# Side-chain preferences at a binding site on Coemansia rad7

A phenylalanine in a loop, just ahead of a short arginine-valine-aspartate strand, marked this site on the target, the UV-damaged DNA-binding protein rad7 from an unclassified Coemansia. A 64-residue minibinder was varied against it, with a script choosing the substitutions and applying each set to the running best. All structures and binding changes described here were computed predictions, not experimental observations.

Target sequence: MAAFFARRNGFTRVDLGRCYMLTDNAVQELVRHSGATLRHLSLNSVDDSLTQNGLLALAGQMFEQCVGGKEPRLAEQTLGCVGLEVLDVSWVRSTTDNVLETVVSQCKRLASISVYGCGSVSAFAPVRPGLKYVGRECDTL

Starting binder sequence: MSTFEEIAKLVKESENKEIESLSIKTGRIYFTFKDGSTSSVDILSEMIEDILSGNFPKLVEKYR

Computed backbone of the complex, before any changes:
Amino acid sequence: MAAFFARRNGFTRVDLGRCYMLTDNAVQELVRHSGATLRHLSLNSVDDSLTQNGLLALAGQMFEQCVGGKEPRLAEQTLGCVGLEVLDVSWVRSTTDNVLETVVSQCKRLASISVYGCGSVSAFAPVRPGLKYVGRECDTL
Amino acid sequence: MSTFEEIAKLVKESENKEIESLSIKTGRIYFTFKDGSTSSVDILSEMIEDILSGNFPKLVEKYR
Repeated sequence: MAAFFARRNGFTRVDLGRCYMLTDNAVQELVRHSGATLRHLSLNSVDDSLTQNGLLALAGQMFEQCVGGKEPRLAEQTLGCVGLEVLDVSWVRSTTDNVLETVVSQCKRLASISVYGCGSVSAFAPVRPGLKYVGRECDTL
Repeated sequence: MSTFEEIAKLVKESENKEIESLSIKTGRIYFTFKDGSTSSVDILSEMIEDILSGNFPKLVEKYR
């Protein structure tokens, strides 16, 4: 019975680096399945297909696909990746200070965010004790 | 090995194990299980979403 076959346990460490075809919906499905368990996530260089909406899924904001020409709207709010500790969004150019504000606010265990090549991440990215940015341009000499 | 045979291998090897990590590189998915064992299979890009959702039964049905 395929419908009763158990879904896999939630994933703890996921590396999707250079998965250039990865979509916002794929990240949403990852968070639906593994949001409670995920501690480490790399989306390194997943640039072309991810928008801010895919990144907002890490904070539990699930935007529906455009249907019939409508603008995407928030369809569901979950807790997001509440245990996420390490996030690599290097070369994901949709990453902005505003997106990070939402993600950092919801993912309260985040300790490290790698942002190499994220030109829209500035000194005004959210701050929190125990959170560091790796590869932020304003932090280099 | 055929796509179905790779998926069957994945299901069989993971059947009684918890997945610790996964990594996708160059058309292949790599799993590490919490018991320290590993497995890998070739995949197609359209499989990624179903894998991330944990819906392995859907993969089996799709590629029978």

In the starting model, binder Glu20, Leu22 and Ile24, on the first strand, formed backbone hydrogen bonds with target Thr12, Arg13 and Asp15. Binder Ile19 and Leu22 lay against the phenylalanine, target Phe11. The binder's second helix met the target helix bearing Asn25, Ala26, Glu29 and Leu30.

## The paired strands

The first step, L22I with I24E on the binder's first strand, was predicted to weaken binding. Both positions kept their backbone hydrogen bonds, but binder Ile22 no longer reached target Val14, and Glu24 lost the packing against target Leu16 and Cys19. The loss of nonpolar contact at both positions was a plausible cause.

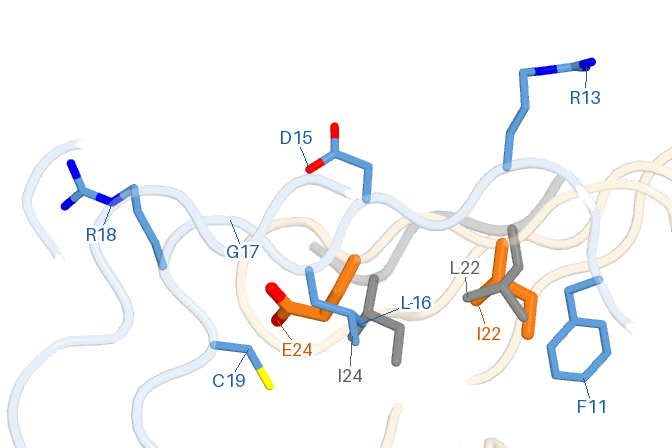
L22I and I24E near target Phe11, Asp15, Leu16 and Cys19, with old side chains in gray, new ones in orange and target residues in blue. Dashes in these pictures mark polar contacts in a single prediction; a bond that most other predictions lack is treated as absent in the text.

With S23H, K25R and S45F, the modelled interaction became weaker. Binder His23 settled against target Asp15, and Phe45, on the second helix, against target Met21. Binder Arg25 preserved the salt bridge to Asp15 but lacked the lysine's hydrogen bond to the backbone of target Gly17, a loss that may have outweighed the added packing.

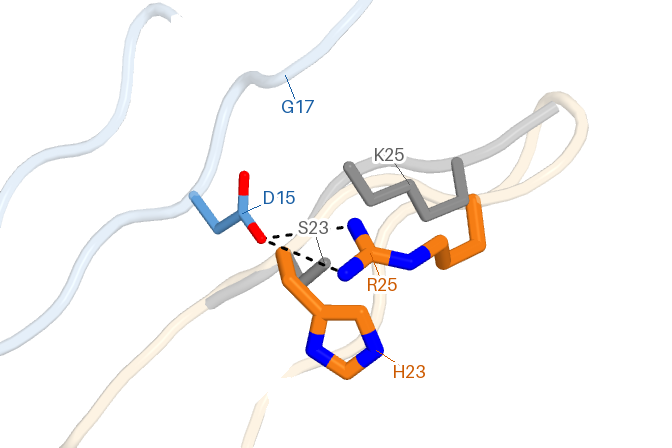
K25R and S23H beside target Asp15 and Gly17.

The design carrying N16E, S23I and I24H was predicted to bind more tightly and became the running best. Binder His24 retained the isoleucine's contacts with target Leu16 and Cys19 and added a hydrogen bond to the backbone of target Gly17. A ring able both to pack and to hydrogen-bond seemed suited to this loop. However, binder Ile23 also rested on target Asp15, which serine had only grazed, so the gain could not be assigned to one substitution. Glu16, on the binder's first helix, made no lasting contact.

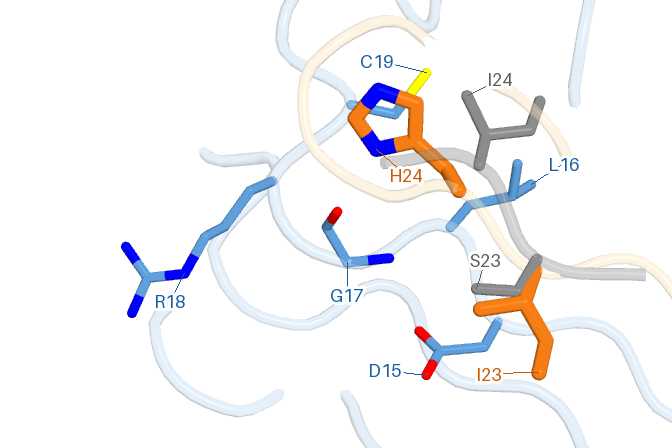
I24H and S23I with the target segment from Asp15 to Cys19.

## The binder helices and the first strand

E20D, I48A and E49L together were predicted to be very damaging. Binder Asp20 kept the backbone pairing and the salt bridge to target Arg13 but no longer packed against it. On the binder's second helix, Ala48 gave up light contact with a largely nonpolar patch, while Leu49 lost hydrogen bonds to target Thr23 and Asn25 and met target Glu29. The separate costs of these changes remained unresolved.

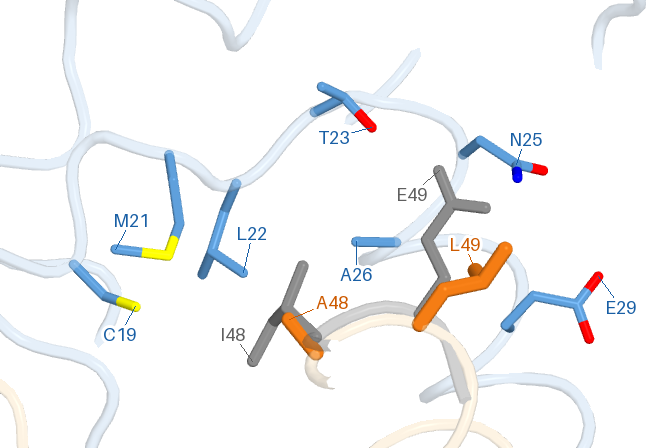
E49L and I48A facing target Cys19, Met21, Thr23, Asn25 and Glu29.

The next step introduced I48W and F56W, and the variant was predicted to bind more weakly. Where the original side chains had made only glancing contact, binder Trp48 pressed against target Leu16, Cys19 and Leu22, and Trp56, on the third helix, against target Phe11. Meanwhile, binder Leu22 and His24 both lost their packing with target Leu16, suggesting that the added bulk displaced useful contacts.

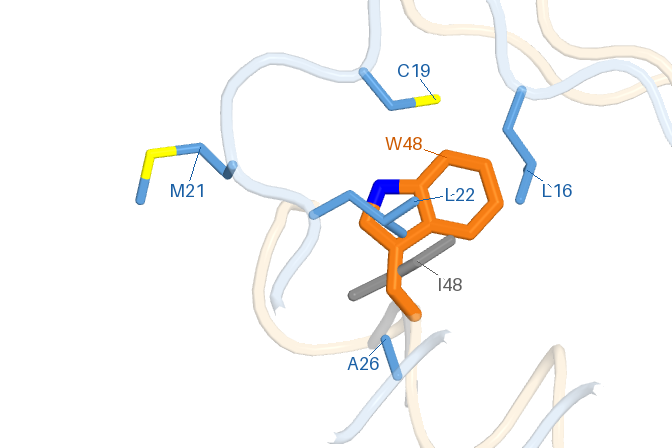
I48W among target Leu16, Cys19, Met21, Leu22 and Ala26.

E20Q with L22F made the modelled interaction much weaker. Neutral Gln20 on the binder lost the salt bridge, packing and backbone hydrogen bond to target Arg13. Binder Phe22 reached the same target residues as leucine had, so the contacts pointed toward position 20, although a poor fit of the larger ring could not be excluded.

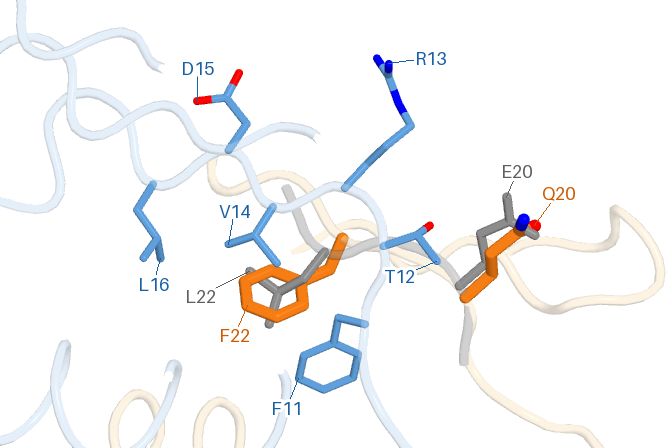
L22F and E20Q along the target segment from Phe11 to Leu16.

For E18R, L22Q and I23A, the prediction was much weaker binding. The variant could not be placed reliably on the target, leaving only the earlier contacts as a guide. Binder Leu22 had covered target Phe11, Val14 and Leu16, a hydrophobic surface probably ill suited to glutamine. Alanine also offered less side chain to lay against target Asp15, whereas binder Glu18 had been a peripheral loop residue.

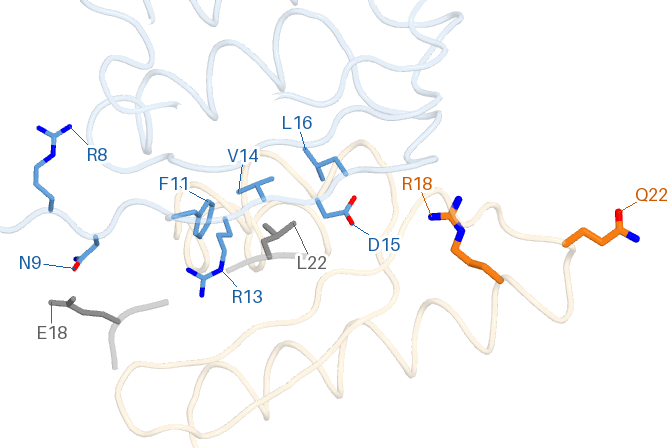
L22Q and E18R, superimposed on the earlier design's pose, near target Arg8, Asn9, Phe11, Val14 and Leu16.

Combining L22M with F56L was predicted to be damaging. Binder Met22 still touched target Phe11 and Val14 but missed Leu16, and binder Leu56 lost the phenylalanine's faint contact with Phe11. Since methionine is also nonpolar, the result hinted that shape mattered at position 22 as well as hydrophobicity.

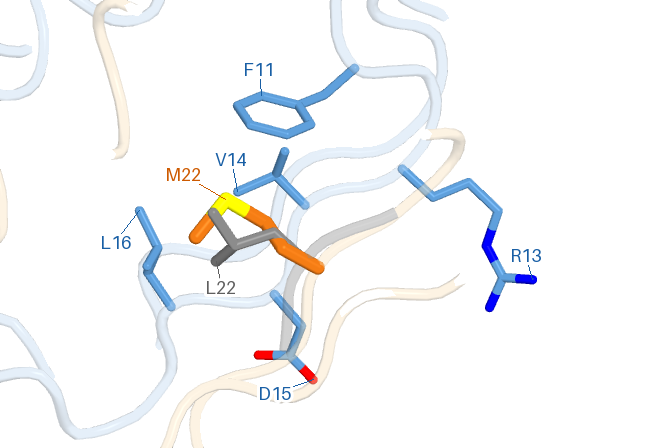
L22M beside target Phe11, Val14 and Leu16.

After I23S and H24S, the binder was predicted to bind far more weakly. Its Ser23 still touched target Asp15, and Ser24 kept the backbone pairing and the contact with target Leu16. The short side chain, however, reached neither target Cys19 nor the backbone of Gly17, making removal of the histidine the likelier cause.

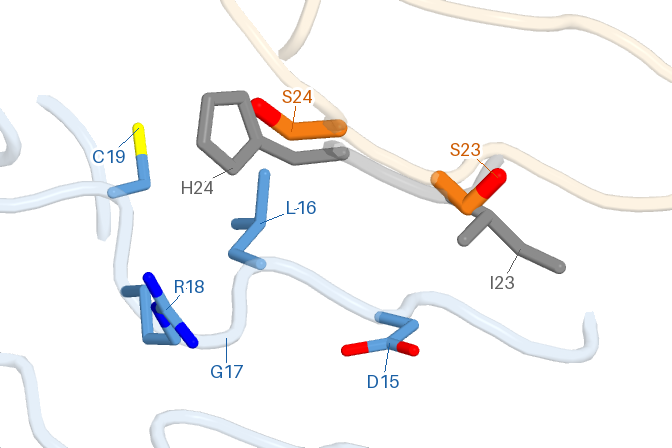
H24S and I23S opposite target Asp15, Leu16, Gly17 and Cys19.

The substitutions E20A and S53D weakened the modelled interaction. Binder Ala20 only skimmed target Thr12 and Arg13, without the glutamate's salt bridge or backbone hydrogen bonds. Binder Asp53 gained a backbone hydrogen bond to target Arg7 but brought a negative charge close to target Glu29. Lost attraction and new repulsion could both have contributed.

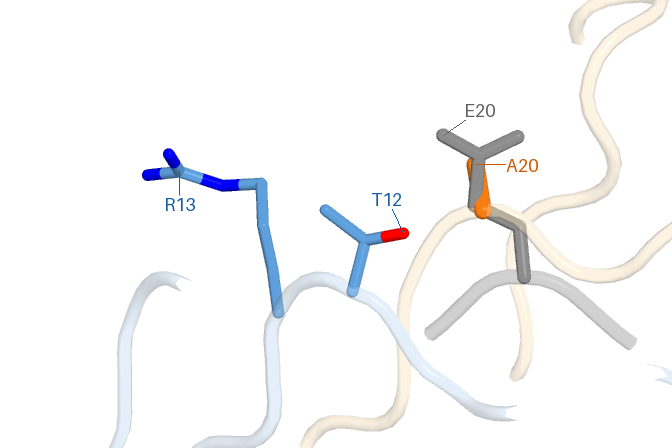
E20A next to target Thr12 and Arg13.

## The target loop from Leu16 to Met21

L44I with S45A was predicted to be advantageous, and both were carried into the running best. Binder Ile44, in the loop before the second helix, brushed target Met21, whereas leucine had made no stable contact. Binder Ala45 lay against Met21 as serine had. The contacts changed too little to explain the gain, though alanine favors helices and may have been a better neighbor for methionine.

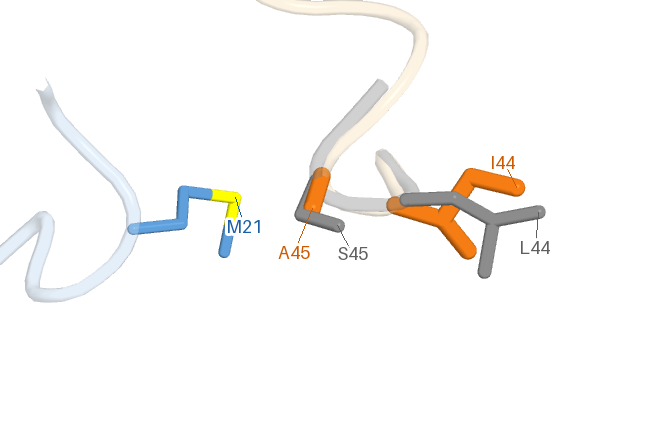
S45A and L44I beside target Met21.

When H24K and A45S were introduced, the modelled interaction became much weaker. Binder Lys24 held the backbone pairing and the contact with target Cys19 but lost target Leu16 and the hydrogen bond to Gly17. Binder Ser45 made no lasting contact with target Met21. A flexible, charged chain appeared to be a poor replacement for the histidine ring, although the return to serine may have added to the cost.

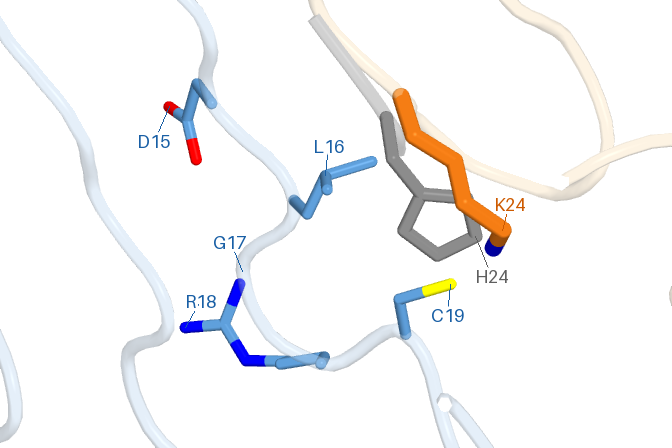
H24K with target Asp15, Leu16, Gly17 and Cys19.

A step in the binder loop, I43Q with I44F, gave a design predicted to bind more weakly. Binder Ile43 had rested on target Met21 and Ile44 had lightly touched it, but neither replacement held a contact. New packing of binder Ile48 against target Leu16 and Leu22 apparently did not compensate, and binder Leu22 also slipped away from target Leu16.

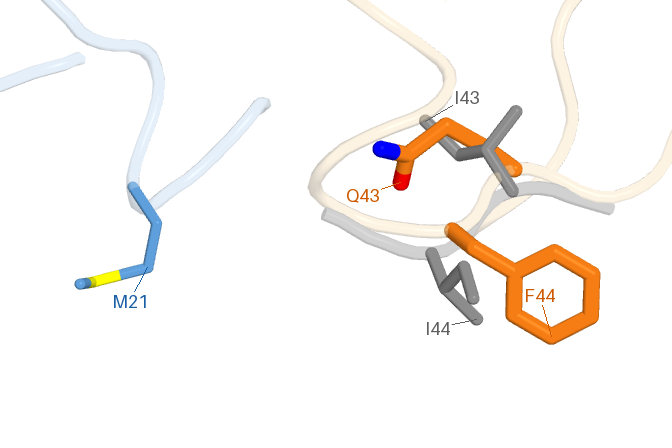
I43Q and I44F near target Met21.

## The surface between target Phe11 and the target helix

L22D and I48E were predicted to be highly damaging. No dependable bound arrangement emerged, so the new contacts were unknown. Both binder positions had faced nonpolar residues, including target Leu16, and burying carboxylates there would be expected to cost their hydration without supplying a charged partner.

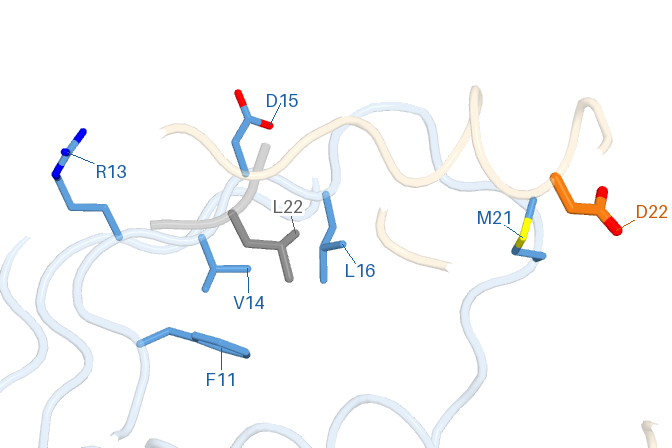
L22D, overlaid on the earlier design's pose, with target Phe11, Val14, Leu16 and Met21.

The variant with S21H and L52I was predicted to bind much more weakly. Its position on the target was also uncertain. Previously, binder Ser21 had lain against target Arg13, and binder Leu52 had spanned target Leu16, Ala26 and Leu30. Histidine may have crowded the arginine, or isoleucine, which branches nearer the backbone, may have fitted the leucine's space poorly.

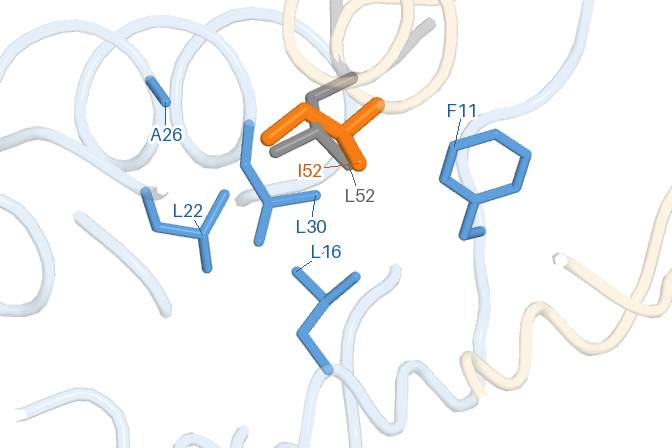
L52I amid target Phe11, Leu16, Leu22, Ala26 and Leu30.

F31I with E49P made the modelled interaction stronger, and this design became the running best. Ile31, on the binder's second strand, packed against target Phe11, which the previous phenylalanine had not steadily reached. Binder Pro49 gave up the hydrogen bond to target Asn25 and only grazed the target helix, so that bond was dispensable in this combination. Binder Ile19 also gained packing with target Asn9 and Gly10 and a backbone hydrogen bond to Asn9. A closer fit around the Phe11 loop plausibly explained the gain, though neither substitution was tested alone.

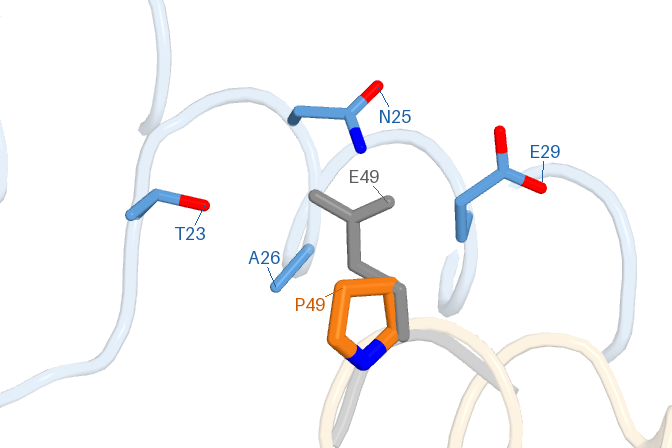
E49P opposite target Thr23, Asn25, Ala26 and Glu29.

I19T and S53A were predicted to be tolerated, with binding about unchanged, and were not carried forward. Binder Thr19 stayed against target Phe11 and traded packing with target Asn9 and Gly10 for hydrogen bonds to their backbones. Binder Ala53 kept the contact with target Glu29 and added a backbone hydrogen bond to target His33. These exchanges appeared roughly to balance.

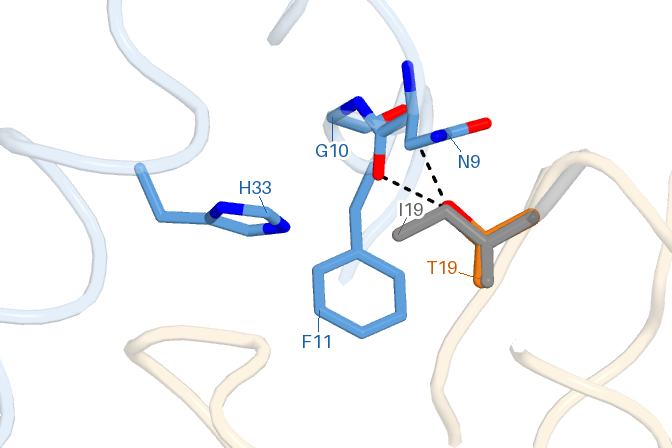
I19T with target Asn9, Gly10, Phe11 and His33.

With I19M, A45W and L52I, predicted binding became far weaker. Binder Met19 retained target Phe11 but lost Asn9 and Gly10, while binder Trp45 spread across target Cys19, Tyr20 and Met21. Binder Ile52 kept target Leu30 and gained a backbone hydrogen bond to His33, but lost Leu16 and Ala26. Both steps containing L52I thus fared very poorly, which suggested a preference for leucine without proving it.

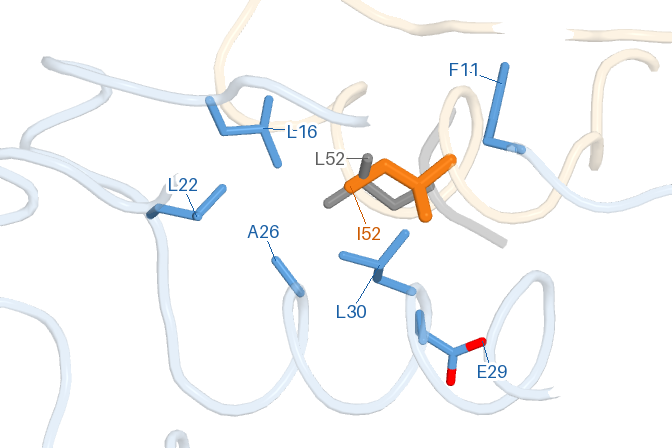
L52I facing target Leu16, Ala26, Glu29 and Leu30.

## The whole interface

The best design overall carried N16E, S23I, I24H, F31I, L44I, S45A and E49P, and was predicted to bind much more tightly than the starting binder.

Final binder sequence: MSTFEEIAKLVKESEEKEIESLIHKTGRIYITFKDGSTSSVDIIAEMIPDILSGNFPKLVEKYR

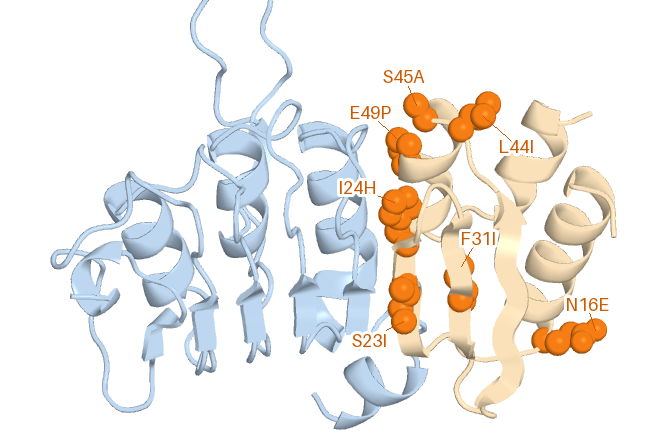
The final complex, with the target in pale blue, the binder in pale orange and side chains that differ from the start as orange spheres.

The predictions favored a binder strand paired with target Thr12, Arg13 and Asp15 and carrying closely fitted side chains. Because substitutions always came in groups, each positional preference was an inference. Leucine suited binder position 22, over target Phe11, Val14 and Leu16, and histidine suited position 24, where it combined packing with a hydrogen bond to target Gly17. Isoleucine fitted between them, against target Asp15. Glutamate was preferred at binder position 20, although its salt bridge to target Arg13 did not appear in the final model.

Around that strand, the predictions favored nonpolar binder side chains of modest size: Leu52 against target Leu16, Ala26 and Leu30, Ile31 against target Phe11, and Ile43, Ile44, Ala45 and Ile48 near target Met21. Binder position 19 accepted isoleucine or threonine, position 53 serine or alanine, and position 49 proline. The predictions argued against polar or charged groups at binder position 22, lysine, glutamate or serine at 24, isoleucine at 52, and an acid beside target Glu29. Large aromatic residues at binder positions 45 and 48 added contacts, yet every design that introduced one was predicted to bind more weakly.